The surface that the binder covered was a largely helical patch of an HTH hxlR-type domain-containing protein from Actinomycetes, where aromatic and aliphatic side chains lay alongside several glutamates. All structures and outcomes here were predicted by a model rather than measured, and real binding may differ.

Target sequence: MPQTGEKPHQSMLSVPADCATRAVLGHVTNKWGTLILLALWGGTLRWNELRRALDGVSEKMLSQCLQSLISDGFILREQKPTMPPHVEYSLTKVGREITELLVPLFERIAFHTGELTELTPPTENSPSPHHTND

Starting minibinder, 83 residues: SMLILAQAISALLVARYFKVHGDDRGTDRLLRRLRRLKRRARGAIRGLIALAIKQVEKGEFTPAQREFGRRAYERAARRRARQ

Predicted starting complex, target first:
Amino acid sequence: MPQTGEKPHQSMLSVPADCATRAVLGHVTNKWGTLILLALWGGTLRWNELRRALDGVSEKMLSQCLQSLISDGFILREQKPTMPPHVEYSLTKVGREITELLVPLFERIAFHTGELTELTPPTENSPSPHHTND
Amino acid sequence: SMLILAQAISALLVARYFKVHGDDRGTDRLLRRLRRLKRRARGAIRGLIALAIKQVEKGEFTPAQREFGRRAYERAARRRARQ
């Protein structure tokens, strides 16, 4: 339950109370939404390629997450006139822009966690795994 | 895990840079790293790495992907210089 229900006066960097903005942020940052965007950042994929790349996702969950990102304007769904017809998914321009912000975030996090590993030594009673200098 | 994914993304971007510039040794090195990360990964992260390997091997990249690869290569080079 929120404290008073009212935020202090657009406190500076607070996210706007726009429910659409919050919903879109949630679609991008949930596990499957992020992974879908990263998969499509490598190029256009068909449904089965995306499902195989996202091993562990249910077909229902994949469909729901794709639909959310399509509705947000980040993914383009195209039915191609082949024999038989098939559906392709790709990033829109805005979808690419959003995904490109996620990539350096992951890189910075990976760098940071590598530093944390060096500052917090592993269990000191494991000399064998460190024969070779890393 | 998310660490493996982040490491794979970094390797992919540098591999794209090498592939675009015809550096076959650099590309092979990063493909070997991606394959090692794939073996450690599970589930969706393993699938994303497999997809990344195919994209590097195919070598078709948009201008935006090339630019991000260049920036990732420069970041990796700065990290090595600090080693």
């Amino acid at each position: 339950m929120p404290q008073t229900g009212e935020k202090p006066h657009q406190s500076m960097l607070s996210v706007p109370a726009d429910c659409a903005t919050r919903a879109v942020l949630g679609h991008v940052t949930n596990k499957w939404g992020t992974l879908i965007l990263l998969a499509l950042w490598g190029g256009t994929l068909r449904w089965n390629e995306l499902r195989r790349a996202l091993d562990g996702v249910s077909e229902k969950m994949l469909s729901q997450c794709l639909q959310s990102l399509i509705s947000d304007g980040f993914i383009l769904r195209e039915q191609k006139p082949t024999m038989p017809p098939h559906v392709e998914y790709s990033l829109t321009k805005v979808g690419r822009e959003i995904t490109e912000l996620l990539v350096p975030l992951f890189e910075r996090i990976a760098f940071h966690t590598g530093e944390l590993t060096e500052l917090t030594p592993p269990t000191e009673n494991s000399p064998s795994p460190h024969h070779t200098n890393d | 895990s998310m660490l493996i994914l982040a490491q794979a993304i970094s390797a992919l971007l540098v591999a794209r840079y090498f592939k675009v510039h015809g550096d076959d040794r650099g590309t092979d090195r990063l493909l070997r790293r991606l394959r090692r990360l794939k073996r450690r990964a599970r589930g969706a992260i393993r699938g994303l790495i497999a997809l990344a390997i195919k994209q590097v091997e195919k070598g078709e990249f948009t201008p935006a992907q090339r630019e991000f690869g260049r920036r990732a290569y420069e970041r990796a080079a700065r990290r090595r210089a600090r080693q």

At the start, binder helix 1 laid M2, L3, A6, I9 and L13 across target L38, W41, V103, F106 and A110. Helix 3 placed A44, L48 and L51 against the region around target L35, A39 and L54. From helix 4, F68 met target W41 and E100, and R75 formed a salt bridge with target E107.

The first mutant, L48A+F68M, was predicted to impair binding. Binder L48 had rested against target L35, A39 and L54, and F68 against target W41 and E100. The mutant could not be placed reliably. Lost hydrophobic packing was a plausible cause, though either edit could have been responsible.

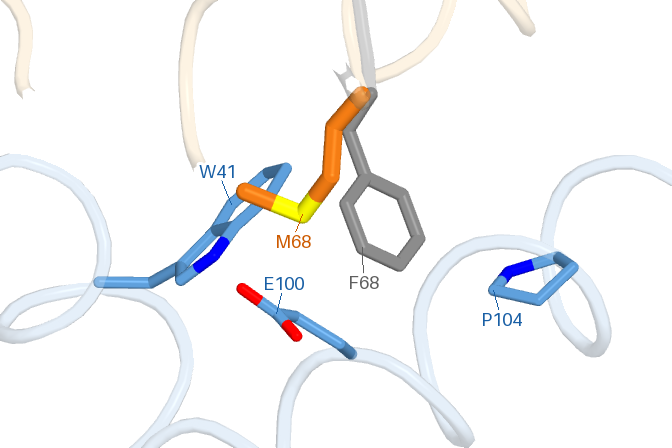
F68M overlaid on the earlier pose near target W41, E100 and P104, with the old side chain gray, the new one orange and target residues blue. In every panel, a dashed line is a polar contact in that particular model; the text counts only contacts that most of the models share.

With L51S, predicted binding was weaker. The leucine had nestled among target A39, L45 and A53. No dependable pose emerged for the mutant, but a short, polar serine probably could not cover that nonpolar patch. The starting design remained the running best.

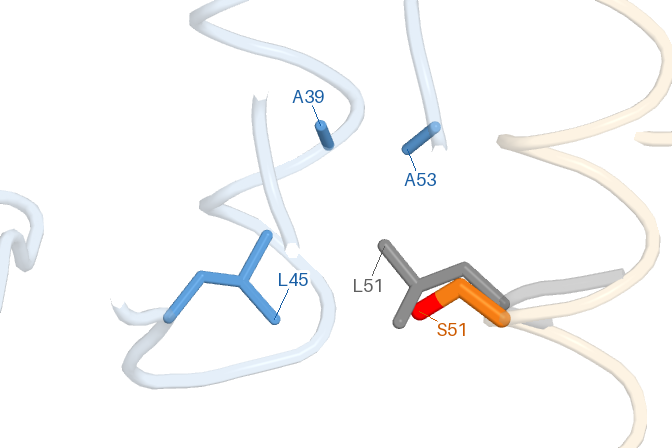
L51S overlaid on the earlier pose, with target A39, L45 and A53.

A64S+A76V was predicted to improve binding and became the running best. On helix 4, A64 had only grazed target E100, whereas serine supplied a hydroxyl and hydrogen-bonded to it. V76 reached target L119, where alanine had lacked a steady partner. The pose also shifted, and neither edit could be credited alone.

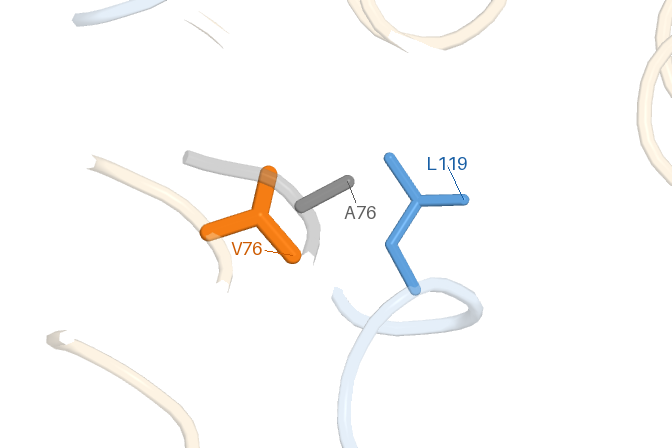
A76V beside target L119.

L12I+L48K made predicted binding much weaker. Binder L12 had made no lasting contact, while L48 had lain against target L35, L38 and A39. The mutant's placement was uncertain. The cost of burying a charged lysine among nonpolar groups was the likeliest explanation, although L12I may have contributed.

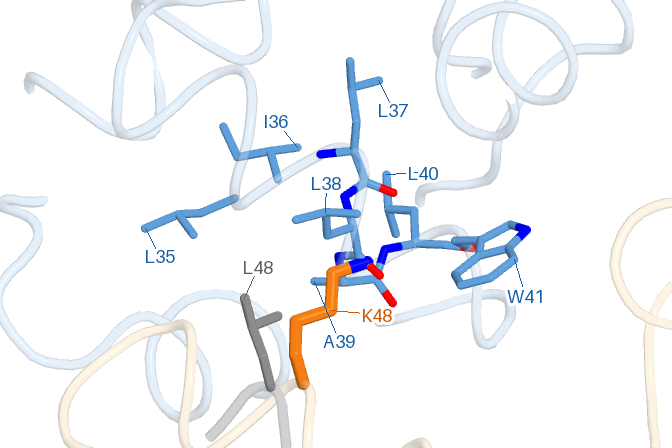
L48K overlaid on the earlier pose, near target L35, L38 and A39.

Q83H left predicted binding about the same and was not kept. The binder's last residue went from having no steady partner to brushing target E115, apparently too light a touch to matter.

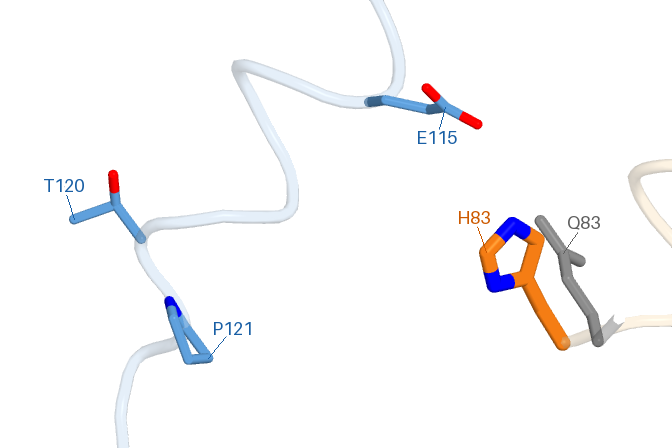
Q83H with target E115, T120 and P121.

L13F+L51D was predicted to impair binding severely. Binder L13 had fitted against target W41, V103 and E107, and L51 against target A39, L45 and A53. With no trustworthy pose, the causes could only be inferred: phenylalanine may have crowded its site, and aspartate would have brought charge where serine had already fared poorly.

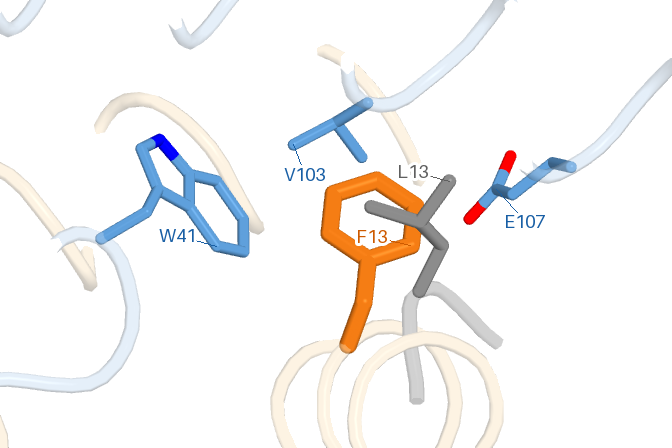
L13F with target W41, V103 and E107.

For A44M, predicted binding was weaker. This helix 3 alanine had sat against target W32 and L54, its backbone hydrogen-bonded to that of target D55. Such a close approach probably left little room for methionine, though the model gave no clear picture of the new contacts.

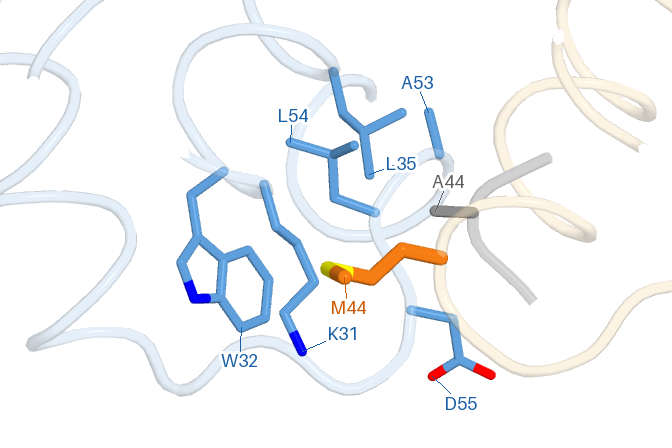
A44M among target W32, L35, L54 and D55.

A44W, at the same position, was predicted to impair binding greatly. Again the binder found no convincing placement. A rigid, bulky indole faring worse than a flexible methionine supported the idea that space beside target W32 and L54 was limited.

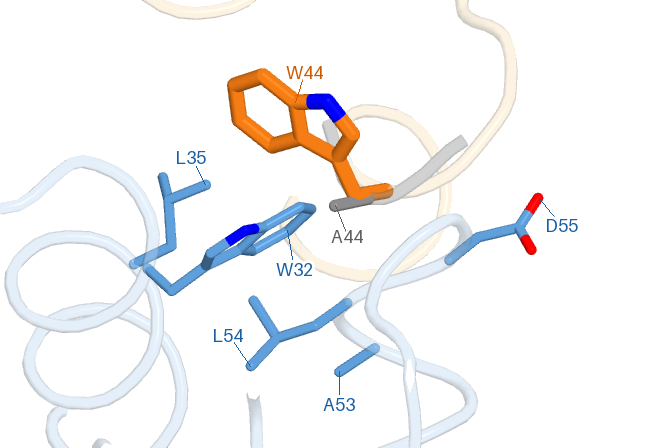
A44W among target W32, L35, L54 and D55.

R16A made predicted binding much stronger and was carried forward. The helix 1 arginine had leaned on target W41, while alanine made no steady contact. The binder shifted, bringing its A72 onto target E107 and its R75 onto target R108, and binder Q65 lost its hydrogen bond to the target W41 backbone. Removing a long side chain may have let the helices settle better, so a contact is not necessarily a helpful one.

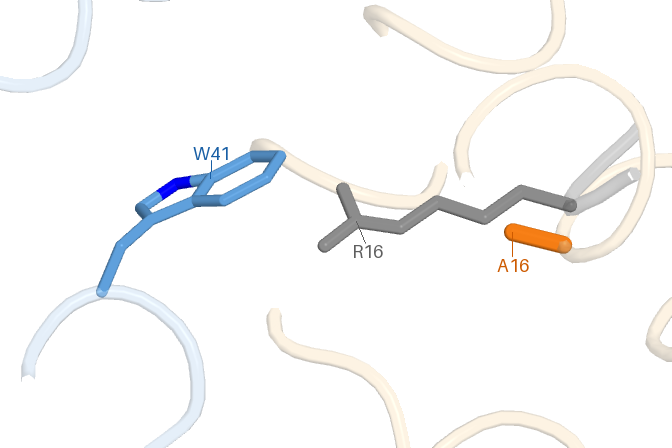
R16A beside target W41.

Against this new running best, T27V+A44S+F68R had weaker predicted binding. Binder position 27 stayed out of the interface. S44 kept the backbone bond to target D55 but lost target W32. R68 still touched target V103 and P104, and exchanged packing against target E100 for a hydrogen bond to its backbone. In the shifted pose, binder L3 reached target T113, but the recently gained contacts of A72 and R75 disappeared. No single edit could be blamed.

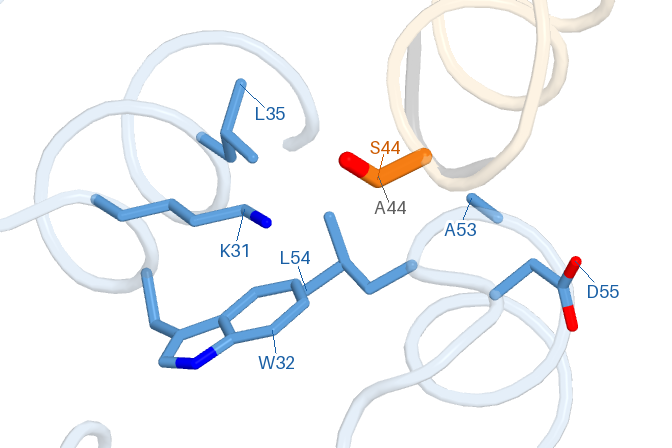
A44S near target W32, L54 and D55.

R33Y+R75I was predicted to impair binding sharply. Binder R33, on helix 2, had no regular partner. R75 had paired with target E107 and lain along target F111 and R108, despite the latter's like charge. The new arrangement was unresolved, but isoleucine cannot form a salt bridge, which made R75I the likelier cause.

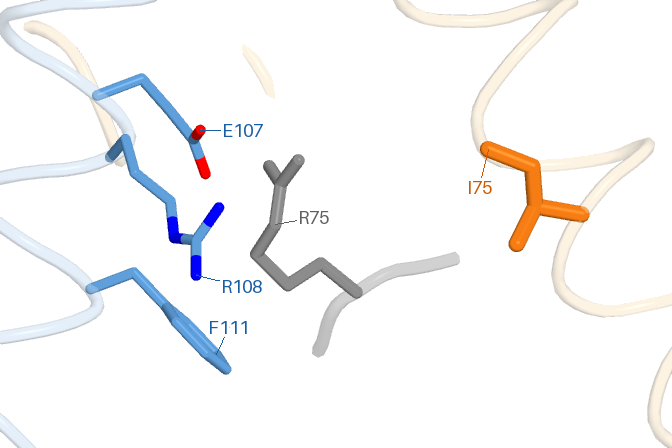
R75I overlaid on the earlier pose, with target E107, R108 and F111.

Predicted binding was also much weaker for R33Q+Q65N+R80F. Of the original residues, only binder Q65 had consistently touched the target, at W41. A shorter asparagine might have fallen short of that ring, but without a reliable pose the contacts could not explain so large a loss.

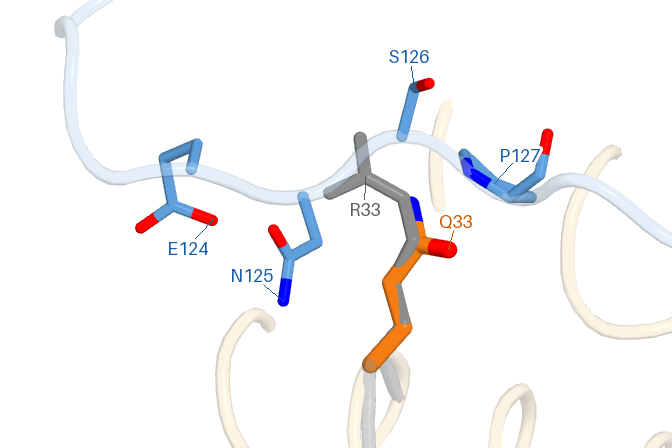
R33Q overlaid on the earlier pose, with target E124, N125, S126 and P127.

L5K greatly weakened predicted binding. This helix 1 leucine had spanned target L38 and F106. The model could not settle on a position for the mutant, perhaps because those nonpolar residues offered nothing to compensate for stripping water from a lysine.

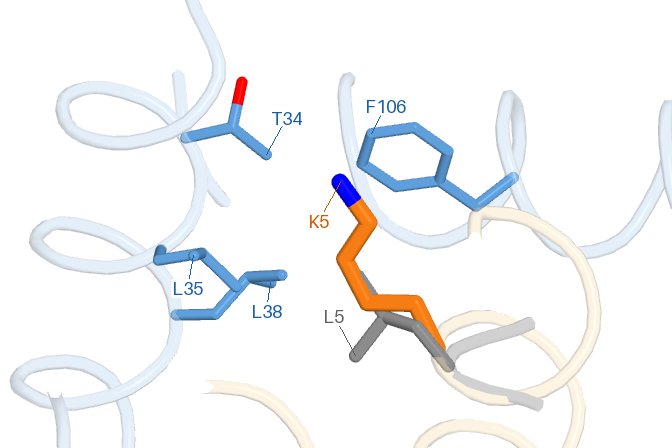
L5K with target T34, L35, L38 and F106.

Q55R was predicted to improve binding greatly and joined the running best. On helix 3, glutamine had merely skimmed target G42. Arginine lay against it and hydrogen-bonded to the target A39 backbone, plausibly anchoring this edge. As the pose moved, binder L48 gained a backbone bond with target A53 and traded target L38 for L54, while binder T62 bonded to the target W41 backbone. Binder L5 and L51 parted from target F106 and A53, respectively.

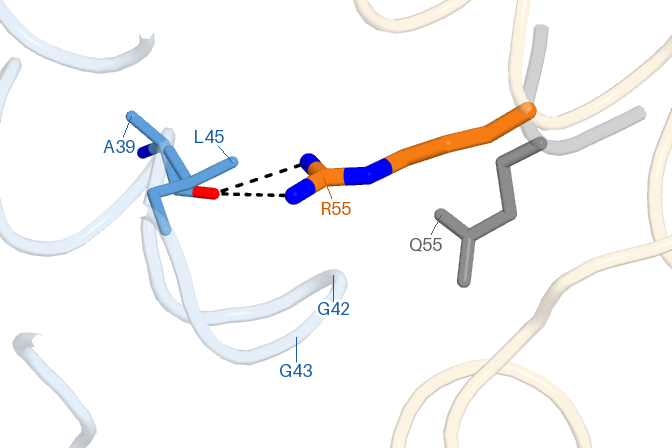
Q55R with target A39, G42, G43 and L45.

With S10A, predicted binding was much weaker. The helix 1 serine had held no steady contact, alanine lightly touched target E107 and A110, and binder L5 regained target F106. These small changes did not explain the result.

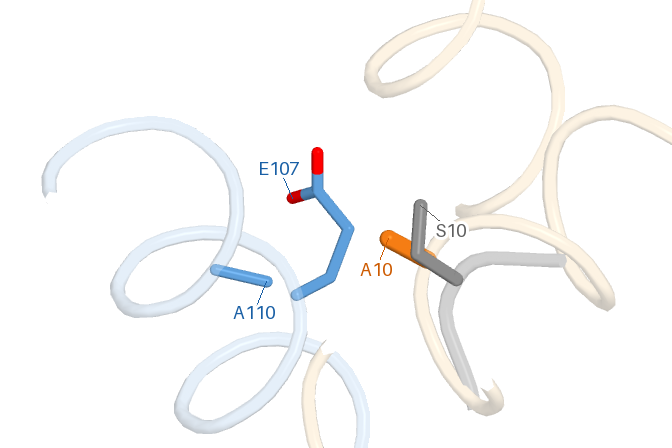
S10A near target E107 and A110.

R55L+F68L+E74R gave stronger predicted binding and became the running best. Binder L55 stayed against target G42 without arginine's hydrogen bond, L68 retained phenylalanine's contacts with target W41, E100, V103 and P104, and position 74 remained off the interface. The pose shifted, removing the recent hydrogen bonds of binder L48 and T62, while binder L5, L12 and L13 gained packing against target F106, W41 and V103, respectively. Better nonpolar fit may have outweighed the lost bonds, but the edits' separate effects were unknown.

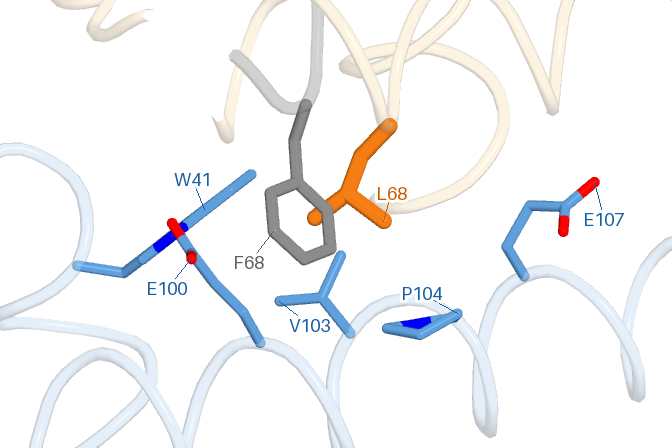
F68L with target W41, E100, V103, P104 and E107.

R33N made no appreciable difference to predicted binding and was set aside. Unlike arginine, the asparagine touched target L119, and binder L3 and Q7 reached target E115, Q7 with a hydrogen bond. These added contacts at the rim apparently brought no net benefit.

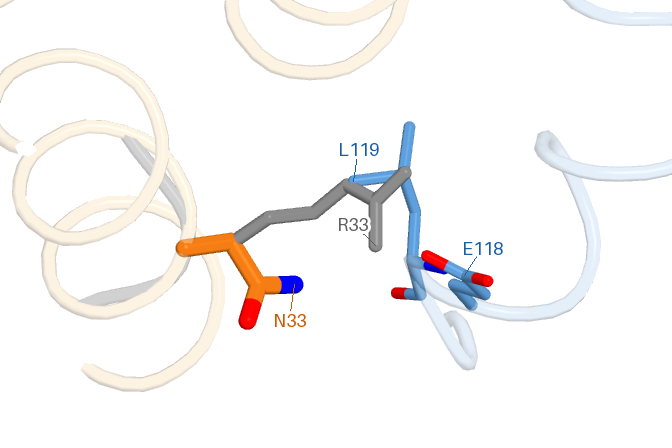
R33N near target E118 and L119, with the old binder overlaid on the new pose.

The best design overall carried R16A+Q55L+A64S+F68L+E74R+A76V. Its predicted binding was much stronger than that of the start, and its interface was modelled with confidence.

Final sequence: SMLILAQAISALLVAAYFKVHGDDRGTDRLLRRLRRLKRRARGAIRGLIALAIKLVEKGEFTPSQRELGRRAYRRVARRRARQ

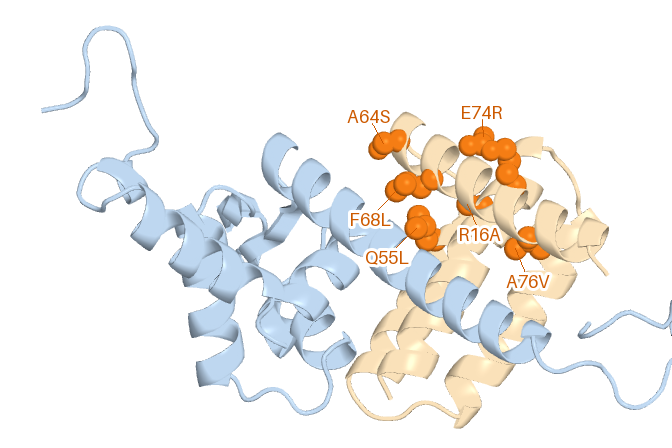
The final complex, with the target pale blue, the binder pale orange and side chains that differ from the start as orange spheres.

Against this target, the predictions favored a hydrophobic binder face: L5, I9 and L13 over target L38, W41, V103 and F106, L48 and L51 around target A39, and leucine or phenylalanine at binder position 68. They preferred a small alanine at binder position 44, where the backbones met, and at 16, near target W41. Polar side chains had a place too, with binder S10 retained, R75 paired with target E107 and S64 bonded to target E100, although the last two were never tested alone. At binder position 55, arginine outperformed glutamine, and leucine served in combination with other edits. The predictions disfavored bulk at 44, alanine at 10, and polar or charged replacements for the binder leucines that covered the target's nonpolar patches.